The target was a DNA-directed RNA polymerase II subunit from an unclassified Caudoviricetes virus, possibly just one domain of it. Its site combined charged strands, an acidic loop and a loop bearing a phenylalanine.

Target: MTEQKRKEIRRLEKLHGVKVGERIRLRIQSTLRDEEVDSDGVHEIRGKVYQVYERFVVIKTSFGTHPSYFWSDFEKWRVV

Starting antibody Fv: VH: QVQLQQSGAELARPGASVKLSCKASGYTFTKYIIQWLKQRPGQGLEWIGAINPENDYTKFTQKFKDKATLTADKSSTTAYMQLSSLASEDSAVYYCARLKESTDSMDYWGQGTTLTVSS VL: QAVVTQESALTTSPGETVTLTCRSSTGAVTEWDYANWVQEKPDHLFTGLIGGTSKRVPGVPARFSGSLIGDKAALIITGAQTEDEAIYFCALDDDGVSVFGGGTKLTVL

Predicted complex (target, then binder):
């Protein structure tokens, strides 16, 4: 990893209030019926911040998938 | 309709290996995690590890990392656990269970496979 | 490594409300532990009840609920029935690895 890449990662972390490797939990409100497992219609994603980019963040889930989210969606769904 | 059908009882000698199977039906195999658990009398349930059939990602507790190998066959919708270097402490009932990751629920379980390791 | 502790046995009567608890040796149980509750009936019949602290598995009777109470996760059976006699396991999540308690044997008399 180059020094310029490290600086850009640190900038994005600061800008969005995250750290790569940070434990994350998202609660996504869904209109799909398959999320009826809980009564509030929420689909949960959990994992760690994996990669940060200008427009989106990539999460590494506990079982090896890597969903990406636009920052506006991530900030809306993030549980603090 | 969701069913996890496990293979039959196994009898093995110390030092051998065994491969247990878990045939899934009634759902899209690649959309759910398969977990494996061990139950010995008096020790409750121990979580061994899990496989994501979508991408073959595996995860284990440290205790089982060198004992168990997990694989999944998408074409037969079957998960496998191989146990190596068998010893008497490996005698137990072994379960597979489905994990719905979005709700973190272990909703469907197999019937269990009894393994007996005898000298 | 965390140790997950449950009551070894509880006795209740039909129609009573009973609460089973799940404690972690490392601190208070929170929503980040994703408490999971599983029922074992005779002949190794396992079924999932609750995931993610409070999310009821579809088809599980409404009398089963999950929550956090103080520093513990709890499984609450409101109006226990004779068929609820079983062993109940709690599991807490550690980065996708489940740590199980010893199980609570519930007797319904």
């Amino acid at each position: 990893m180059t020094e310029q890449k490290r600086k850009e990662i640190r900038r994005l972390e600061k800008l969005h209030g995250v750290k790569v490797g940070e434990r994350i939990r998202l609660r996504i409100q869904s209109t799909l019926r398959d999320e009826e497992v809980d009564s509030d219609g929420v689909h949960e994603i959990r994992g760690k911040v994996y990669q940060v980019y200008e427009r989106f963040v990539v999460i590494k889930t506990s079982f090896g998938t890597h969903p990406s989210y636009f920052w506006s969606d991530f900030e809306k769904w993030r549980v603090v | 309709q969701v069913q996890l059908q496990q293979s039959g009882a196994e009898l093995a000698r110390p030092g051998a290996s065994v491969k247990l199977s878990c045939k899934a039906s009634g759902y899209t195999f690649t959309k759910y995690i398969i977990q494996w658990l061990k139950q010995r009398p008096g020790q409750g349930l121990e979580w061994i590890g899990a496989i994501n059939p979508e991408n073959d990602y595996t995860k284990f507790t440290q205790k089982f990392k060198d004992k168990a190998t997990l694989t999944a066959d998408k074409s037969s919708t079957t998960a496998y656990m191989q146990l190596s270097s068998l010893a008497s402490e490996d005698s137990a009932v072994y379960y597979c269970a489905r994990l719905k990751e979005s709700t973190d629920s272990m909703d469907y379980w197999g019937q269990g496979t009894t393994l007996t390791v005898s000298s | 490594q965390a140790v997950v502790t449950q009551e070894s046995a509880l006795t209740t009567s039909p129609g009573e409300t009973v609460t089973l608890t799940c404690r972690s040796s490392t601190g208070a149980v929170t929503e980040w532990d994703y408490a999971n509750w599983v029922q074992e009936k005779p002949d190794h019949l396992f079924t999932g009840l609750i995931g993610g602290t409070s999310k009821r598995v579809p088809g599980v009777p409404a009398r089963f609920s999950g929550s956090l109470i103080g520093d513990k996760a709890a499984l609450i059976i409101t109006g226990a029935q004779t068929e609820d006699e079983a062993i109940y396991f709690c599991a807490l999540d550690d980065d996708g690895v489940s740590v199980f308690g010893g199980g609570t044997k519930l007797t319904v008399l």

Nothing was measured: structures and binding outcomes were all computed. Numbering is sequential along each chain; binder residues carry VH or VL, and the rest are the target's.

Initially, VH Ile33, Ala50, Tyr57 and Leu99 surrounded Phe63, while acidic binder residues met Arg25, Arg46 and Lys48. Each round mutated the reference, the best design so far.

The first variant, VH asparagine 52 to aspartate, VH serine 102 to leucine and VL aspartate 93 to glutamate, was dropped for far worse predicted binding. The original residues had held the Phe63 backbone, the Glu44 backbone and Arg46, respectively. No reliable pose emerged to show which mutation hurt.

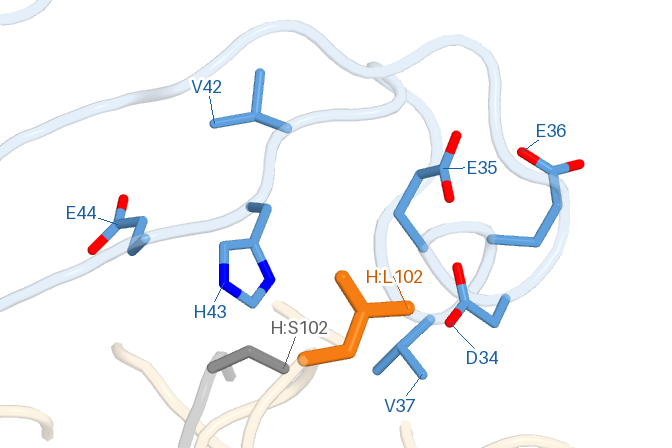
VH serine 102 to leucine, overlaid on the earlier pose near His43 and Glu44, with the old side chain gray, the new orange and target residues blue. Dashes in these pictures mark polar contacts in a single prediction; the text goes by what most predictions agree on, which may be fewer bonds.

Introducing VH lysine 100 to arginine with VL aspartate 95 to tyrosine greatly impaired predicted binding. VH Lys100 had only grazed Val37, and VL Asp95 had paired with Lys48. The variant could not be placed confidently, leaving the cause open.

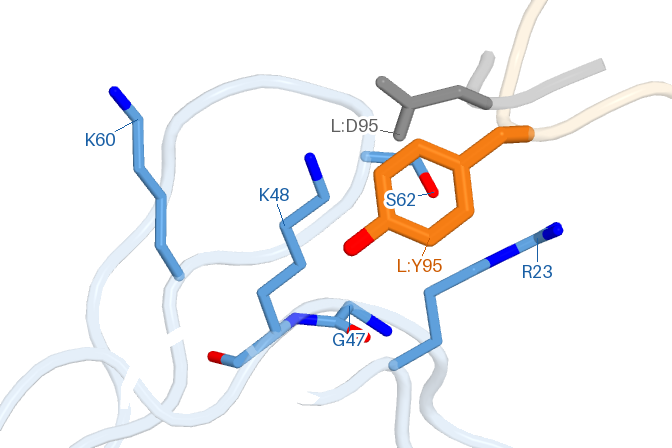
VL aspartate 95 to tyrosine, near Arg23 and Lys48.

After VH tyrosine 32 to phenylalanine, VH aspartate 104 to tyrosine and VL glutamate 31 to aspartate, predicted binding was on par with the reference, which stayed. VH Phe32 newly packed against Glu35 and Glu36, and VH Tyr104 reached Phe63. The mutations also removed salt bridges to Arg46 and Arg25, so gains and losses may have cancelled.

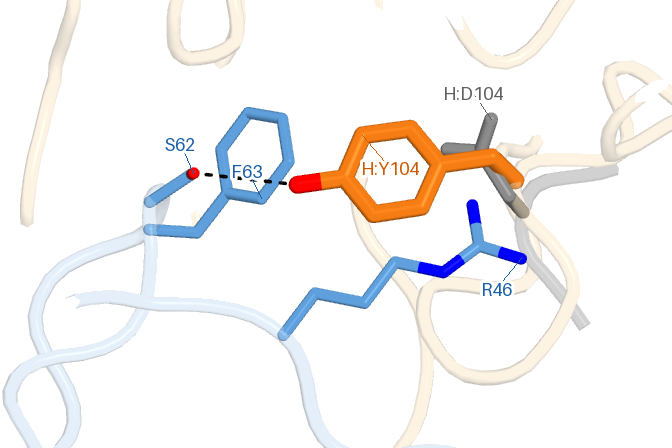
VH aspartate 104 to tyrosine, with Arg46 and Phe63.

The variant carrying VH asparagine 52 to glutamate and VH lysine 100 to serine was discarded, with weaker predicted binding. The longer glutamate bonded to His66 instead of the Phe63 backbone, while the serine made no steady contact. The pose shifted, taking VH Ile33 and Tyr57 off Phe63, which probably explained the loss.

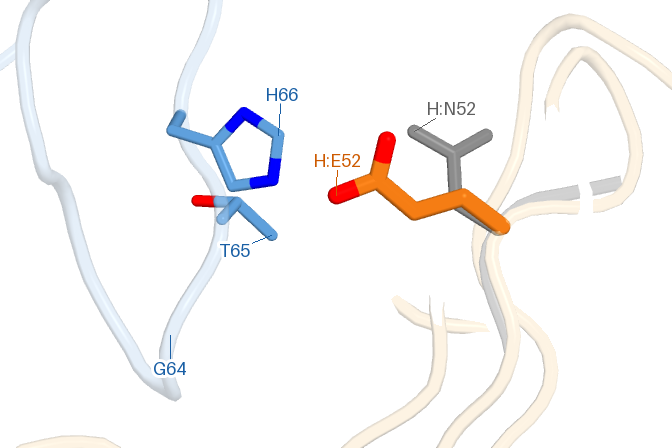
VH asparagine 52 to glutamate near His66, with the old binder overlaid on the new pose.

Combining VH isoleucine 33 to leucine with VH asparagine 52 to aspartate severely impaired predicted binding. Both originals had contacted Phe63, and no dependable pose remained. Asparagine's amide can donate a hydrogen bond to a backbone carbonyl, whereas a carboxylate cannot. That would fit all the failures at VH 52, though none isolated it.

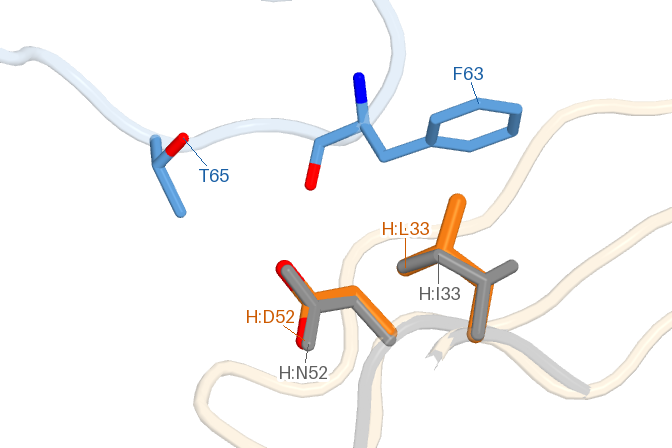
VH isoleucine 33 to leucine and asparagine 52 to aspartate, overlaid on the earlier pose near Phe63 and Thr65.

Following VH tyrosine 57 to phenylalanine and VL aspartate 95 to tyrosine, predicted binding fell below the reference. The VH ring still covered Phe63 and Gly64. VL Tyr95 traded the Lys48 salt bridge for packing there and a hydrogen bond to Arg23; these contacts did not clearly explain the decline.

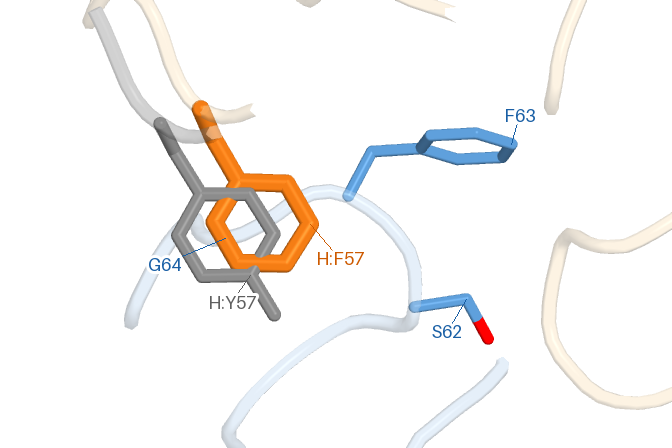
VH tyrosine 57 to phenylalanine, beside Phe63 and Gly64.

The variant with VH tyrosine 32 to phenylalanine, tyrosine 57 to phenylalanine and threonine 103 to serine was predicted to bind better and became the reference. VH Phe57 kept its packing, while previously idle positions engaged the acidic loop: VH Phe32 against Glu35, and VH Ser103 bonded to Asp38. VH Lys31 also paired with Asp34. This broader hold plausibly drove the gain.

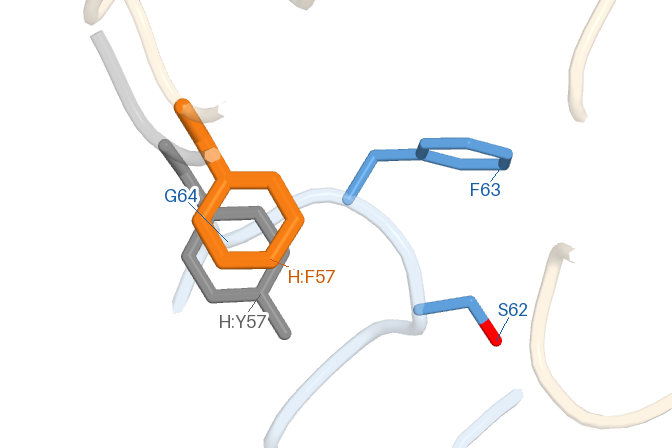
VH tyrosine 57 to phenylalanine, with Ser62, Phe63 and Gly64.

Introducing VH threonine 28 to serine and VL glutamate 31 to leucine weakened predicted binding. The serine kept the backbone hydrogen bond to Glu35 but lost the side-chain one, and leucine could not replace the salt bridge to Arg25. VH Lys31 also released Asp34.

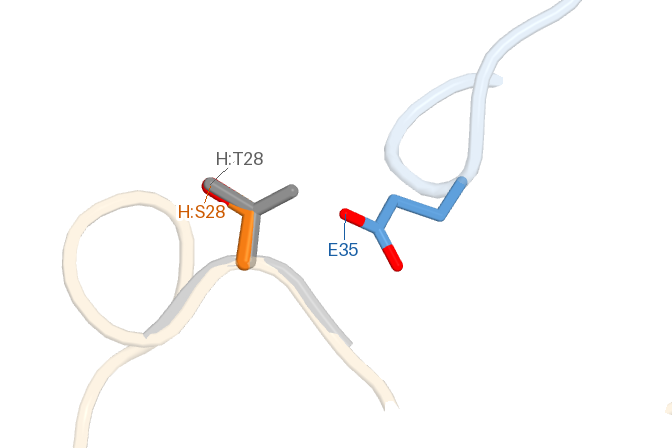
VH threonine 28 to serine, beside Glu35.

After VH tyrosine 27 to aspartate and lysine 31 to valine, predicted binding was far below the reference. VH Tyr27 had only brushed Glu35, but VH Lys31 had paired with Asp34 and lain along Glu35 and Glu36. Neither replacement held the target, and neighboring VH residues lost Glu35. Making the binder more negative beside an acidic loop was probably costly.

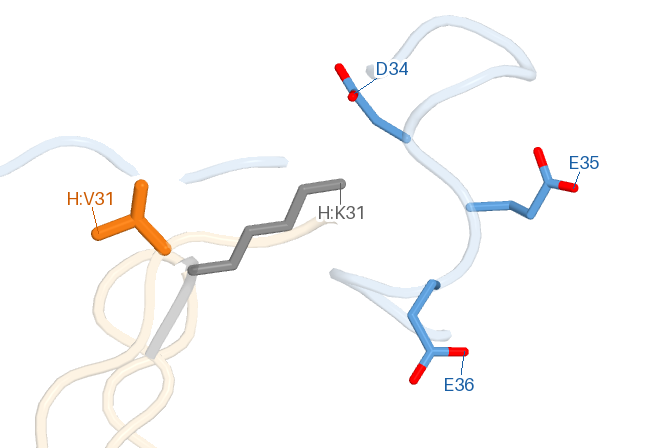
VH lysine 31 to valine, near Asp34, Glu35 and Glu36.

The VH lysine 100 to arginine and aspartate 104 to valine variant was kept as the reference, with better predicted binding. Arginine preserved the lysine's salt bridge to Asp38 and bonded to the Glu35 and Glu36 backbone instead of Val37's, as suits a guanidinium rich in donors. VH Glu101 and Ser102 also bonded to Glu36. Valine still packed against Arg46, so that salt bridge appeared dispensable.

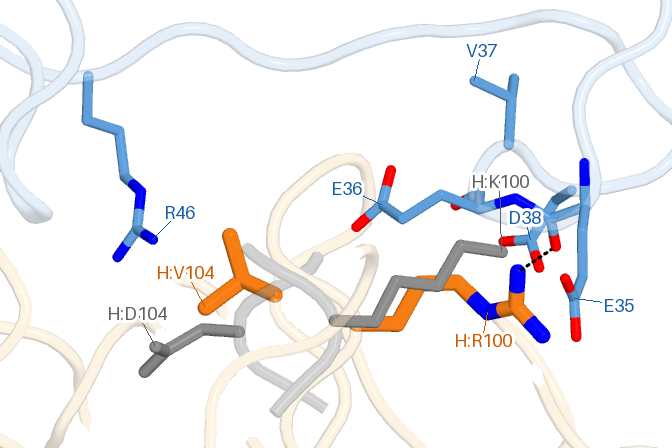
VH lysine 100 to arginine and aspartate 104 to valine, with Glu35, Glu36, Asp38 and Arg46.

Introducing VH arginine 100 to lysine with VH valine 104 to tyrosine impaired predicted binding. Tyrosine added contact with Phe63, but lysine returned to the Val37 backbone and the hydrogen bonds around Glu36 disappeared. That network seemed to matter more than extra bulk.

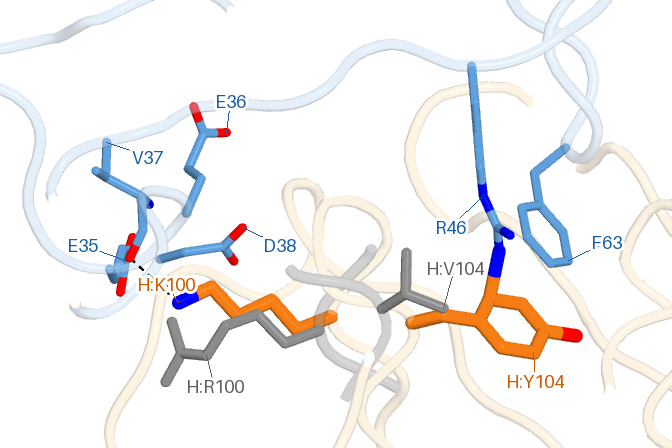
VH arginine 100 to lysine and valine 104 to tyrosine, with Glu36, Val37, Arg46 and Phe63.

After VL aspartate 95 to tyrosine and valine 97 to isoleucine, predicted binding surpassed the reference, and both were carried forward. The aspartate had by now left Lys48 for Arg23 and Ser62. Tyrosine kept those partners and added Arg25 and Arg46, whose flat guanidinium groups suit aromatic rings. VL 97 made no steady contact either way. Since VL Tyr95 had appeared in losing variants, any benefit probably depended on context.

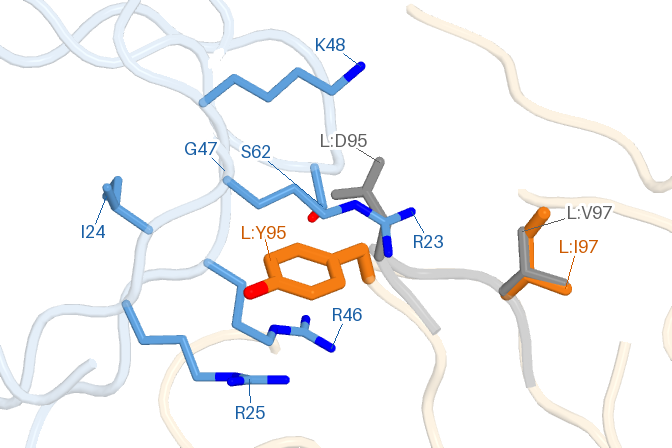
VL aspartate 95 to tyrosine and valine 97 to isoleucine, near Arg23, Arg25 and Arg46.

The variant with VH phenylalanine 32 to asparagine and VL tyrosine 95 to histidine was dropped, predicted to bind far worse. Asparagine merely skimmed Glu36, and neighboring bonds to Asp34 and Glu35 broke. Histidine held Arg23 but lost Arg25, Arg46 and Ser62. Smaller side chains apparently loosened both patches.

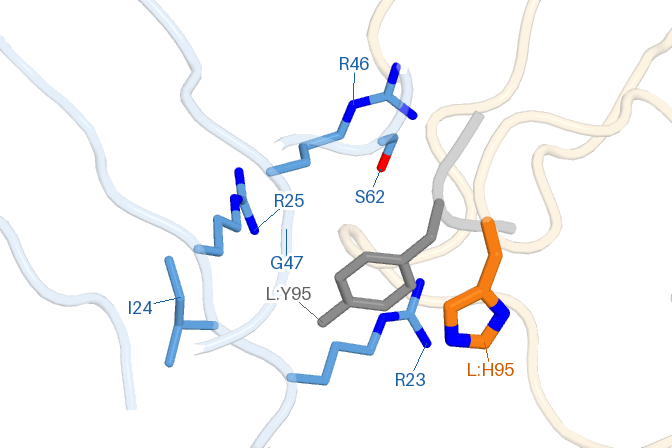
VL tyrosine 95 to histidine, with Arg23, Arg25 and Arg46.

Introducing VH isoleucine 33 to methionine and VL tryptophan 32 to leucine reduced predicted binding. Methionine still touched Phe63, but VH Leu99 no longer did. Leucine retained Arg25 and Val79 yet missed Arg27, which the broader indole had covered.

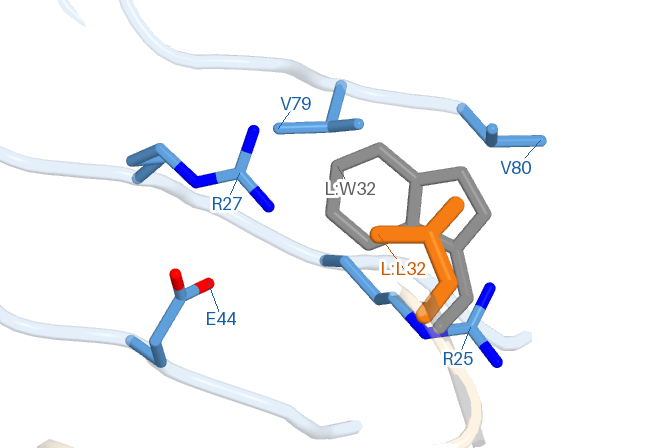
VL tryptophan 32 to leucine, with Arg25, Arg27 and Val79.

After VH tyrosine 27 to isoleucine, threonine 28 to asparagine and serine 103 to alanine, predicted binding was worse than the reference's. VH 27 remained marginal, asparagine lost threonine's hydrogen bonds to Glu35, and alanine had no hydroxyl for Asp38. Contacts drifted toward Val37, apparently without compensating.

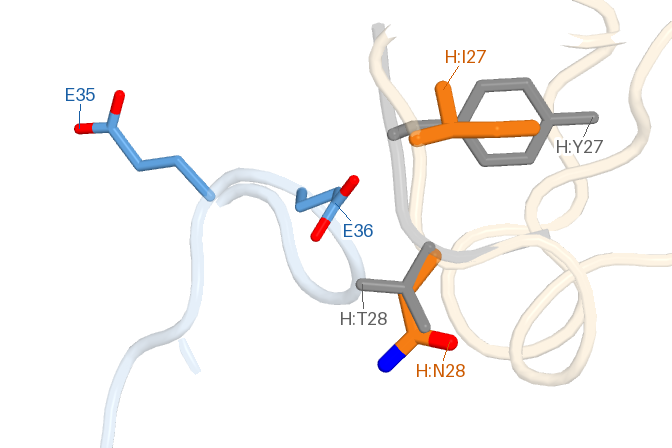
VH tyrosine 27 to isoleucine and threonine 28 to asparagine, near Glu35 and Glu36.

The VH threonine 28 to proline and phenylalanine 32 to alanine variant was rejected for weaker predicted binding. Proline had neither a backbone NH nor a hydroxyl for Glu35, and alanine lost the ring's packing on Glu35 and Glu36. Salt bridges to Asp34 and Asp38 also vanished.

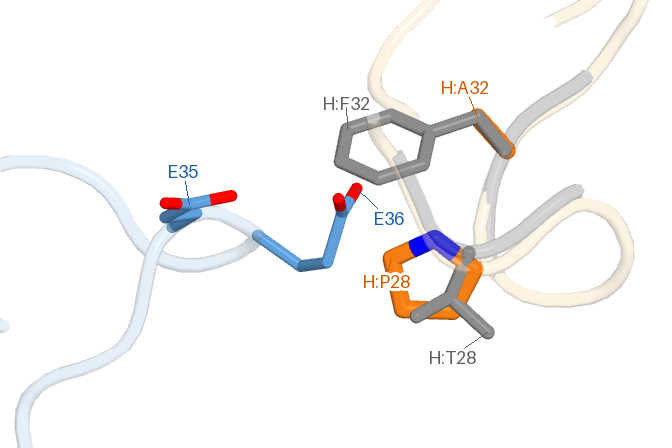
VH threonine 28 to proline and phenylalanine 32 to alanine, near Glu35 and Glu36.

The best design, predicted to bind far better than the start, carried VH Phe32, Phe57, Arg100, Ser103 and Val104, with VL Tyr95 and Ile97.

Final sequence: VH: QVQLQQSGAELARPGASVKLSCKASGYTFTKFIIQWLKQRPGQGLEWIGAINPENDFTKFTQKFKDKATLTADKSSTTAYMQLSSLASEDSAVYYCARLRESSVSMDYWGQGTTLTVSS VL: QAVVTQESALTTSPGETVTLTCRSSTGAVTEWDYANWVQEKPDHLFTGLIGGTSKRVPGVPARFSGSLIGDKAALIITGAQTEDEAIYFCALDDYGISVFGGGTKLTVL

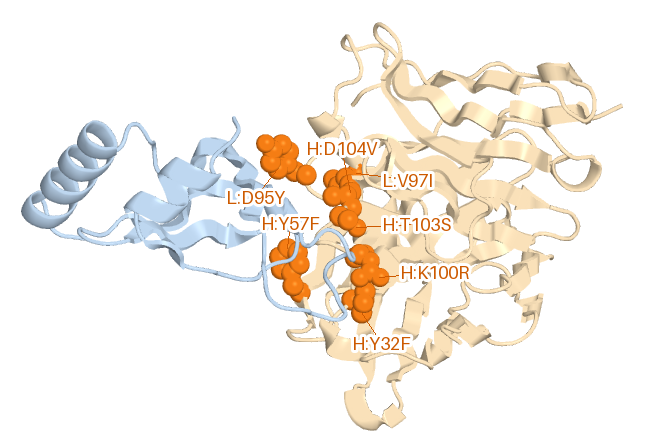
The final complex, target pale blue and binder pale orange, with mutated side chains as orange spheres.

Although no mutation was tested alone, the predictions favored holding three patches together. Phe63 suited a hydrophobic pocket of VH Ile33, Ala50, Phe57 and Leu99, with VH Asn52 bonding to its backbone. The acidic loop from Asp34 to Asp38 favored positive charge at VH 31 and 100, hydroxyls at VH 28, 102 and 103, and a ring at VH 32. The arginine face favored broad aromatics at VL 32, 34 and 95, alongside carboxylates at VL 31, 93 and 94. The predictions argued against acids at VH 52, extra negative charge near the acidic loop, and shrinking the rings at VH 32, VL 32 or VL 95.